The target here is the small ribosomal subunit protein cS23 from Corallinoideae, and its site poses a mixed chemical problem. Strand residues I8, L9, Y33, F35, I94, F95 and C96 offer a largely greasy, partly aromatic surface. K7 puts a positive charge beside it, and the chain end, G97 to N99, presents polar backbone. A binder has to bury grease, answer a charge and satisfy that backbone, all at once.

The target reads: MKKFTFKILWLENNVALAIDHVVDHGYSPLTSYFFWPRNDAWVQIKTELDSKPWISENDKIDLLNKATAIINYWQENGKEKSILKAQNKFPEFIFCGNN

Our binder is an antibody Fv, with heavy chain H: and light chain L:, each numbered straight through from its first residue. We start from: VH: QVQLVQSGAEVKKPGSSVKVSCKASGGSISDYAIGWVRQAPGQGLEWVGSVILMFGLKNYARKFQGRVTITADKSSNIAYMELTSLRFEDTAVYYCARSELDLTHLFAALGLGYGFVWGQGTTVTVSS VL: QSALTQPPSASGSPGQSVTISCTGTYNDVGAYEYVSWYQQHAGKVPKLMIFEDSKRPSGVPDRFSGSKSGNTASLTVSGLQAEDEADYYCSSWLLRANEAVFGGGTKLTVL

In the starting model, the H3 loop of the heavy chain covers the greasy strands, H2 runs along the chain end, and the light chain reaches K7 and the strand around F95. The structures are models, and the direction of every binding change is a computed prediction that no measurement has confirmed. Each step is compared with the template, meaning the best design so far.

### Step 1: H:L103I + H:L106R

Both mutations are in H3. L103 shares a backbone-to-backbone hydrogen bond with target Y33, while L106 packs against L9, Y33 and F35. Predicted binding of the binder after H:L103I + H:L106R is worse than that of the template, which stays. In the model, I103 loses its steady contact. R106 forms a salt bridge with target D20 and touches A18, P29 and Y33, but it also lies close to K7. Two like charges near each other probably offset some of what the salt bridge offers.

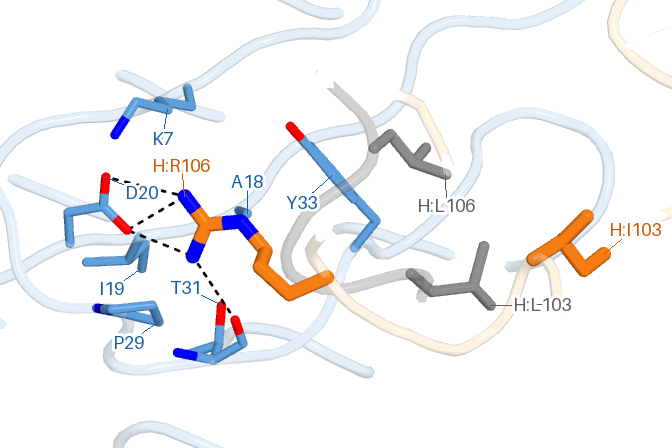
Close-up of H:L103I and H:L106R with target residues K7, D20, P29 and Y33, the old binder laid onto the new pose; old side chains are gray, new ones orange and target residues blue. Only one of the repeated predictions is pictured each time, with dashes for its possible hydrogen bonds; the text goes by what most predictions agree on, which may be fewer bonds.

### Step 2: H:T104K + H:L106Y

We stay in H3. T104 rests on target P29 and S32, and L106 on L9, Y33 and F35. The H:T104K + H:L106Y mutant should bind the target about as well as the template does, by prediction, so the template is unchanged. K104 keeps its neighbors and adds T31, while Y106 meets the same three residues as leucine did. Tyrosine is large and aromatic enough to cover this patch, which may be why little changes.

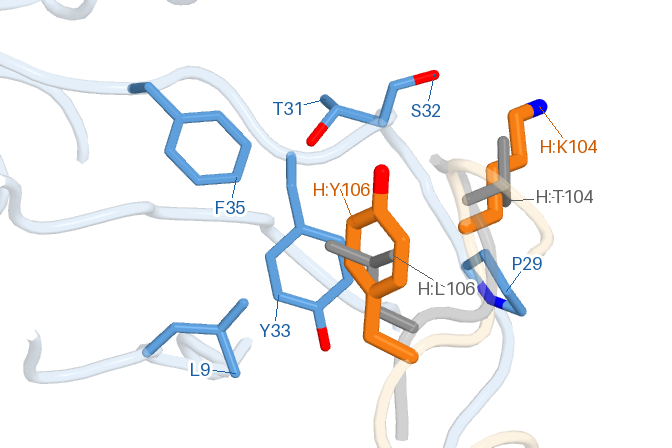
Close-up of H:T104K and H:L106Y with target residues L9, P29, S32, Y33 and F35.

### Step 3: H:G56R + L:Y34H

Now one mutation in H2 and one in L1. G56 uses its backbone to hydrogen-bond target N98, and L:Y34 only grazes P29. Logged H:G56R + L:Y34H. Predicted affinity for the target: improved. This pair becomes the new template. Yet R56 makes only the backbone bond that glycine made, and H34 has no steady contact. Nearby, H:F107 now also reaches I8 and F95. The contacts don't tell us which mutation helps, or how.

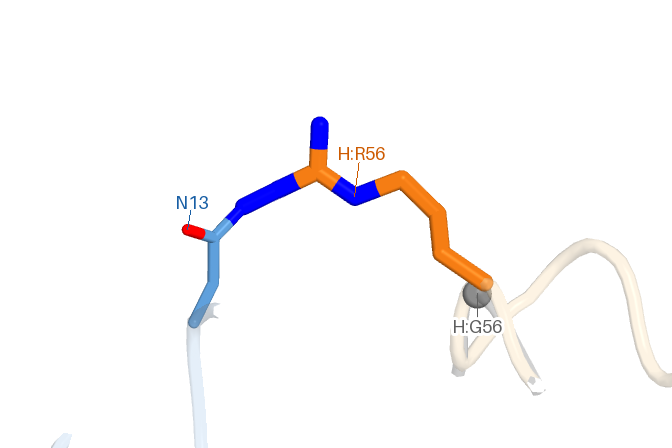
Close-up of H:G56R with target residue N13.

### Step 4: H:L57I + H:L106I

Here two leucines become isoleucines. L57, in H2, packs on target L11, G97 and N98; L106, in H3, covers L9, Y33 and F35. Binding strength for the H:L57I + H:L106I variant seems far lower than for the template in the prediction, so the template holds. I57 keeps only L11, and I106 keeps only L9. The backbone bond between H:L103 and Y33 also disappears. Isoleucine is just as greasy, so the likely problem is its different shape, branched close to the backbone.

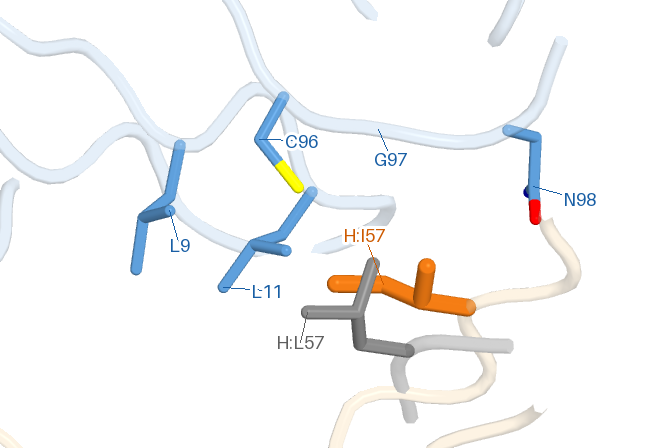
Close-up of H:L57I with target residues L9, L11, G97 and N98.

### Step 5: H:L106D + L:G30R

L106 is the same H3 leucine over L9, Y33 and F35. L:G30, in L1, lies lightly against target H25, G26 and Y27. Relative to the template, H:L106D + L:G30R is predicted to bind worse, and the template stays. R30 does find partners, packing on V22, G26 and Y27 and hydrogen-bonding the backbone of V23. D106, however, makes no steady contact. A charged carboxylate is a plausible misfit against a greasy patch.

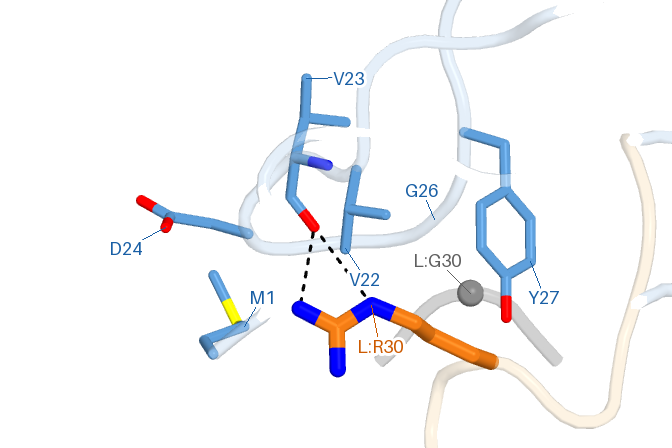
Close-up of L:G30R with target residues V22, V23, G26 and Y27.

### Step 6: H:F107R + L:N98D

F107, in H3, is the most deeply engaged residue in the template, packing on target K7, I8, L9, Y33, I94, F95 and C96. L:N98, in L3, hydrogen-bonds the backbone of F95 and packs on C96. Binding of the binder after H:F107R + L:N98D is predicted to be far worse than that of the template, which carries on. The model can't place this variant reliably, so there are no new contacts to read. Arginine would bring a positive charge to a greasy site that includes K7, a likely liability.

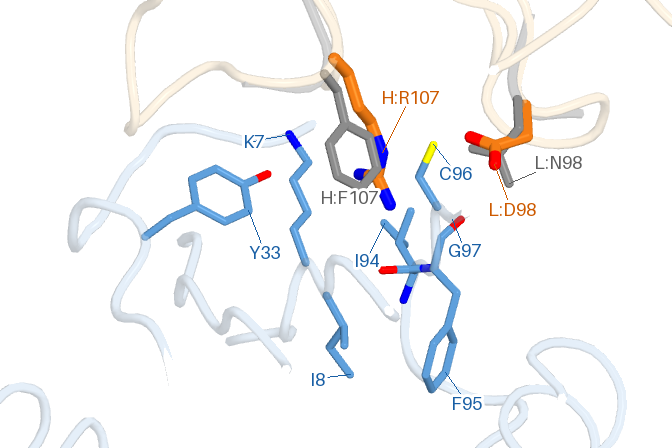
Close-up of H:F107R and L:N98D with target residues K7, I8, Y33, F95 and C96, the variant laid onto the earlier design's pose.

### Step 7: L:G30H + L:N98Y

Both mutations are in the light chain: G30 grazing H25, G26 and Y27, and N98 bonded to the backbone of F95 and packed on C96. The L:G30H + L:N98Y mutant should bind the target far less avidly than the template, so the predictions leave the template alone. New contacts are plentiful. H30 reaches M1, V22, G26 and Y27, and Y98 packs on I83 and F95 and hydrogen-bonds Q87. But H:L106 loses F35, H:F107 loses I8 and L:L95 loses K7. The bulkier side chains may be disturbing packing that was already good.

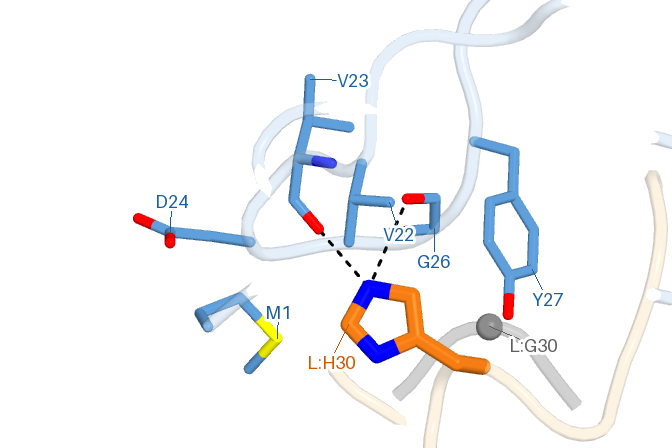
Close-up of L:G30H with target residues M1, V22, V23, G26 and Y27.

### Step 8: H:L103Y + L:N98E

In H3, L103 offers Y33 its backbone hydrogen bond. In L3, N98 bonds the backbone of F95 and touches C96. Logged H:L103Y + L:N98E. Predicted affinity for the target: improved, and we have a new template. Y103 keeps the backbone bond and now packs on F35. E98 gives up the old contacts, hydrogen-bonds Q87 and packs on F95. A plausible gain is the aromatic contact with F35, though the two mutations arrive together and must share the credit.

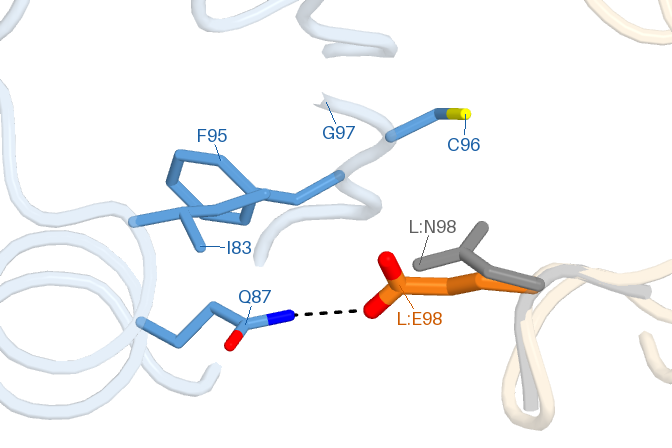
Close-up of L:N98E with target residues I83, Q87, F95 and C96.

### Step 9: H:R56I + L:G30E

R56, in H2, touches the target only through its backbone bond to N98. L:G30, in L1, still grazes H25, G26 and Y27. Binding strength for the H:R56I + L:G30E variant seems higher than for the template, by prediction, so it becomes the template. I56 keeps the backbone bond, and E30 has no steady contact. Nothing in the modelled contacts accounts for the gain.

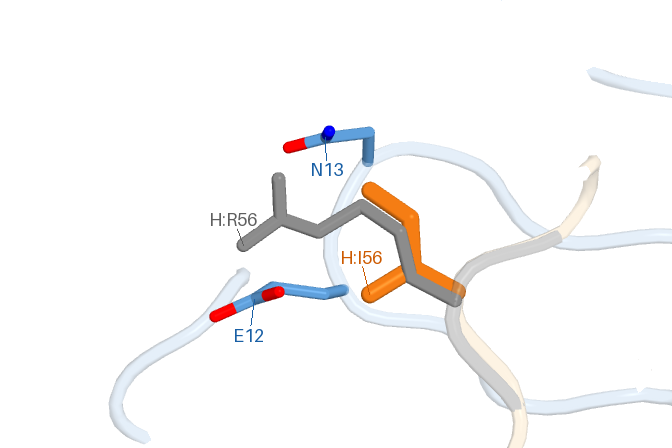
Close-up of H:R56I with target residues E12 and N13.

### Step 10: H:N59L + H:Y103F

N59, in H2, hydrogen-bonds the backbone of target G97. Y103, in H3, pairs its backbone with Y33 and packs on F35. Relative to the template, H:N59L + H:Y103F is expected to bind worse, and the template stays. F103 keeps both of tyrosine's contacts. L59 swaps its hydrogen bond for packing on C96, and H:K58 loses its backbone pairing with N99. The lost polar contacts at the chain end are the likelier culprit, but the pair doesn't prove it.

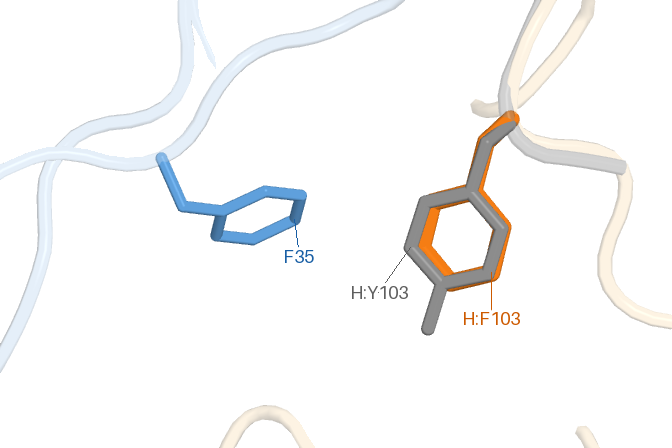
Close-up of H:Y103F with target residue F35.

### Step 11: H:L57N + H:F107N

This step puts asparagine at two greasy positions: L57, which packs on L11, G97 and N98, and F107, which spans the strands from K7 to C96. Predicted binding of the binder after H:L57N + H:F107N is far worse than that of the template, which remains. The variant has no trustworthy modelled placement. Small polar side chains are probably poor substitutes where leucine and phenylalanine bury grease.

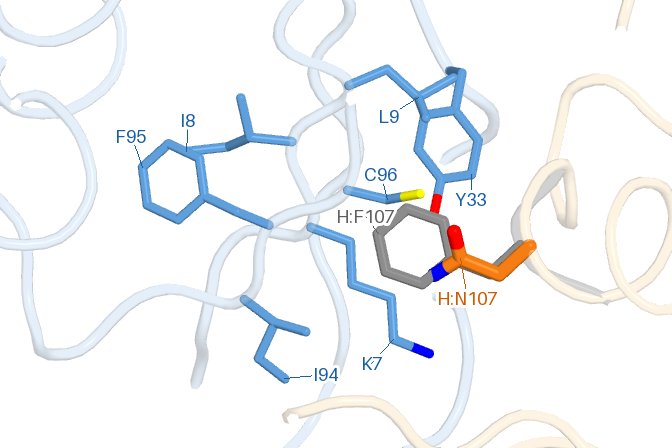
Close-up of H:F107N with target residues K7, L9, Y33, I94, F95 and C96, the variant laid onto the earlier design's pose.

### Step 12: H:L106I + L:E33L

L106 packs on L9, Y33 and F35. L:E33, in L1, forms a salt bridge with target K7. The H:L106I + L:E33L mutant should bind the target far less avidly than the template, so the computed ranking keeps the template. This time I106 holds on to all three neighbors, while L33 merely brushes K7. Losing the charge that answered the lysine is a reasonable suspect, though H:L106I may contribute.

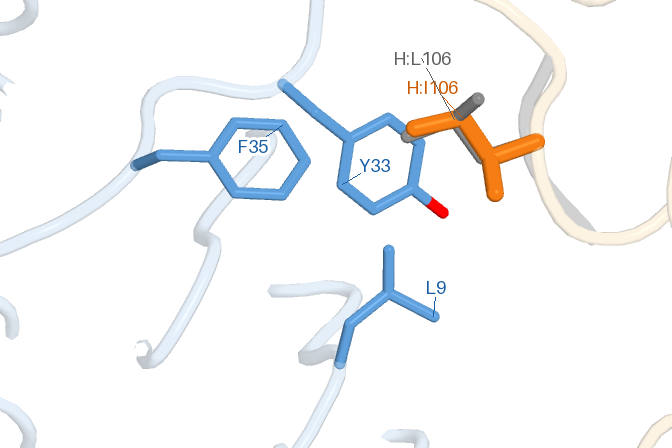
Close-up of H:L106I with target residues L9, Y33 and F35.

### Step 13: H:T104G + H:F107A

Both H3 side chains are cut back: T104, which sits on P29, and F107, with its broad contact across the strands. Logged H:T104G + H:F107A. Predicted affinity for the target: much worsened; the template is kept. No pose is dependable enough to show new contacts. Alanine is greasy but small, so it probably leaves much of phenylalanine's surface uncovered.

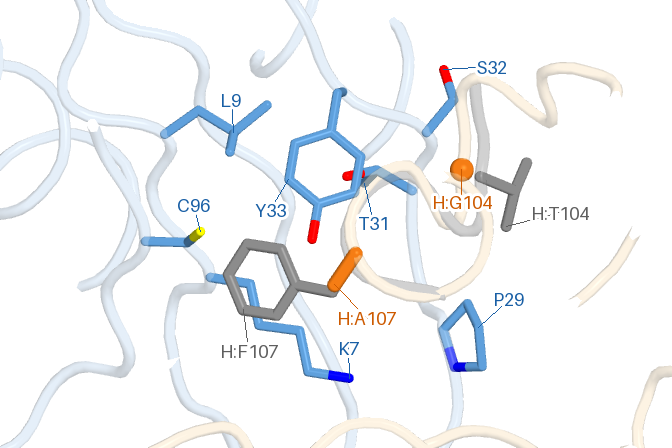
Close-up of H:T104G and H:F107A with target residues K7, L9, P29, Y33 and C96, the variant laid onto the earlier design's pose.

### Step 14: H:L106V + L:W93G

L106 covers L9, Y33 and F35, and L:W93, in L3, packs on C96. Binding strength for the H:L106V + L:W93G variant seems far lower than for the template in the prediction, so nothing carries forward. The model again settles on no reliable arrangement. Both mutations remove greasy bulk, which likely matters here, but we can't divide the loss between them.

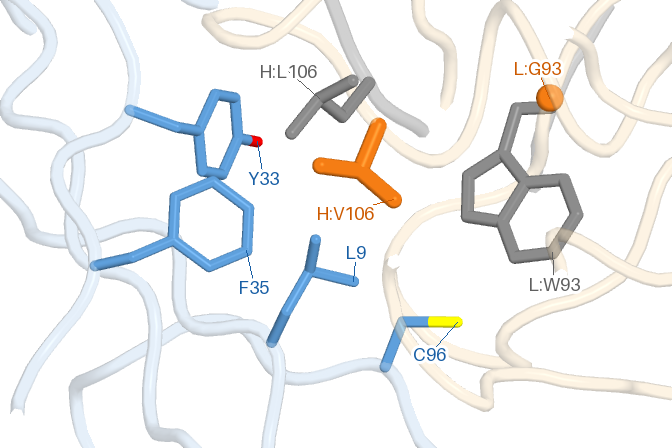
Close-up of H:L106V and L:W93G with target residues L9, Y33, F35 and C96, the variant laid onto the earlier design's pose.

### Step 15: H:M54Q + H:Y103L

M54, in H2, just skims target R38. Y103 has its backbone bond to Y33 and its packing on F35. Relative to the template, H:M54Q + H:Y103L is predicted to bind worse, and the template stands. Q54 gains a hydrogen bond to R38. L103 keeps the backbone bond but loses F35, and that missing aromatic contact may outweigh the new polar one.

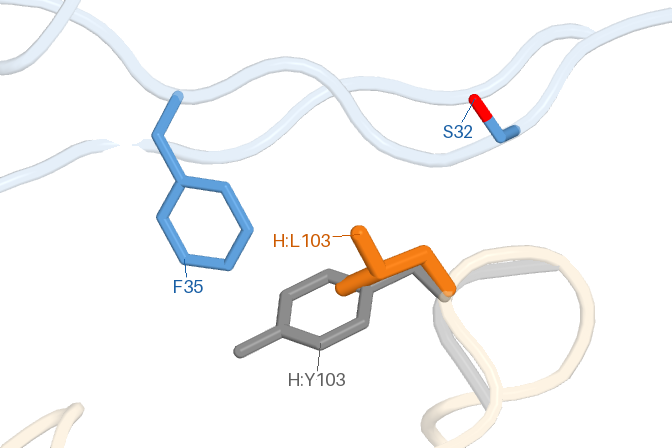
Close-up of H:Y103L with target residues S32 and F35.

### Step 16: H:I56G + H:Y103G

I56 bonds N98 through its backbone, and Y103 bonds Y33 the same way while its ring packs on F35. Binding of the binder after H:I56G + H:Y103G is predicted to be worse than that of the template, which stays. Both backbone bonds survive. What goes is the contact with F35, since glycine has no side chain to make it, and that is the probable cost.

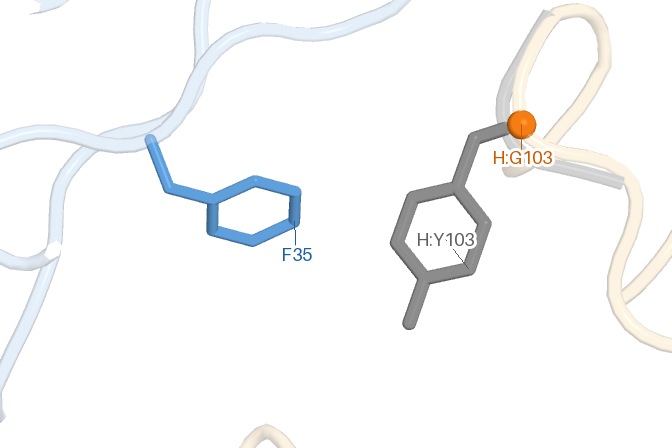
Close-up of H:Y103G with target residue F35.

### Step 17: H:L57I + H:T104Q

L57 packs on L11, G97 and N98, and T104 on P29. The H:L57I + H:T104Q mutant should bind the target far less avidly than the template, so the prediction leaves the template in place. Q104 keeps P29 and adds S32. I57 picks up L9 and keeps L11, but it loses G97 and N98. Isoleucine's shape may suit the chain end poorly.

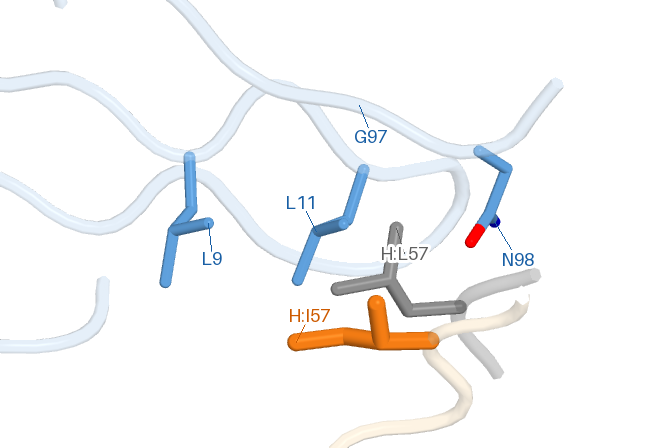
Close-up of H:L57I with target residues L9, L11, G97 and N98.

### Step 18: H:F107Y + L:R96E

F107 packs on all seven residues from K7 to C96 described earlier, and L:R96, in L3, has no steady contact. Logged H:F107Y + L:R96E. Predicted affinity for the target: much worsened, with the template retained. No reliable pose shows us why. Tyrosine differs from phenylalanine by one hydroxyl, which may be hard to bury in so greasy a place, but L:R96E could also be responsible.

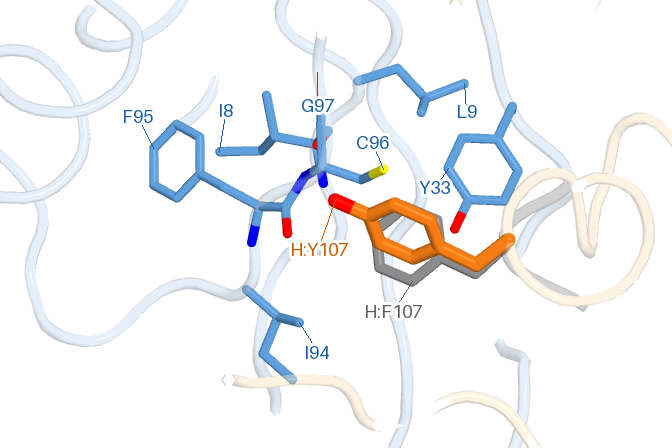
Close-up of H:F107Y with target residues I8, L9, Y33, I94, F95 and C96, the variant laid onto the earlier design's pose.

### What this target wants

The overall best is the template set at step 9. It differs from the start by H:G56I, H:L103Y, L:G30E, L:Y34H and L:N98E, and is predicted to bind far better.

Its sequence: VH: QVQLVQSGAEVKKPGSSVKVSCKASGGSISDYAIGWVRQAPGQGLEWVGSVILMFILKNYARKFQGRVTITADKSSNIAYMELTSLRFEDTAVYYCARSELDYTHLFAALGLGYGFVWGQGTTVTVSS VL: QSALTQPPSASGSPGQSVTISCTGTYNDVEAYEHVSWYQQHAGKVPKLMIFEDSKRPSGVPDRFSGSKSGNTASLTVSGLQAEDEADYYCSSWLLRAEEAVFGGGTKLTVL

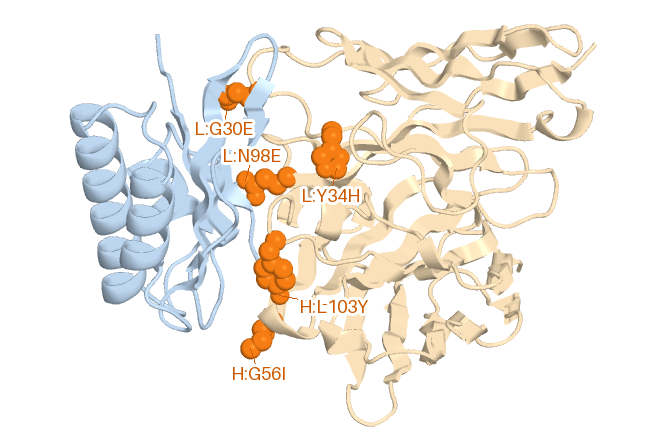
The whole final complex, target pale blue and binder pale orange, with the side chains that differ from the start as orange spheres.

The predictions favor a greasy, aromatic center. At H:107 they favor phenylalanine: arginine, asparagine, alanine and tyrosine all appear in pairs that fall far behind. At H:106, leucine is the safe choice and tyrosine looks tolerable, while isoleucine, valine, aspartate and arginine all sit in losing pairs. At H:103, tyrosine is favored, with its ring on F35. Phenylalanine makes the same contacts, and its losing pair leaves its own merit open.

Along the chain end, they favor leucine at H:57 and a polar side chain at H:59, alongside backbone hydrogen bonds to N98 and N99. On the light chain, they favor an acid at L:33 to answer K7, tryptophan at L:93, and glutamate at L:98, where aspartate and tyrosine both come in losing pairs. The gains that accompany changes at H:56, L:30 and L:34 remain unexplained by contacts.

What to avoid, on these predictions, is charge or small polar groups in the greasy center, trimming its large side chains, and trusting a new contact for its own sake. Several variants gain contacts and still rank lower. Because every step changes two residues, these are leanings for single positions, and testing the mutations one at a time would sharpen them.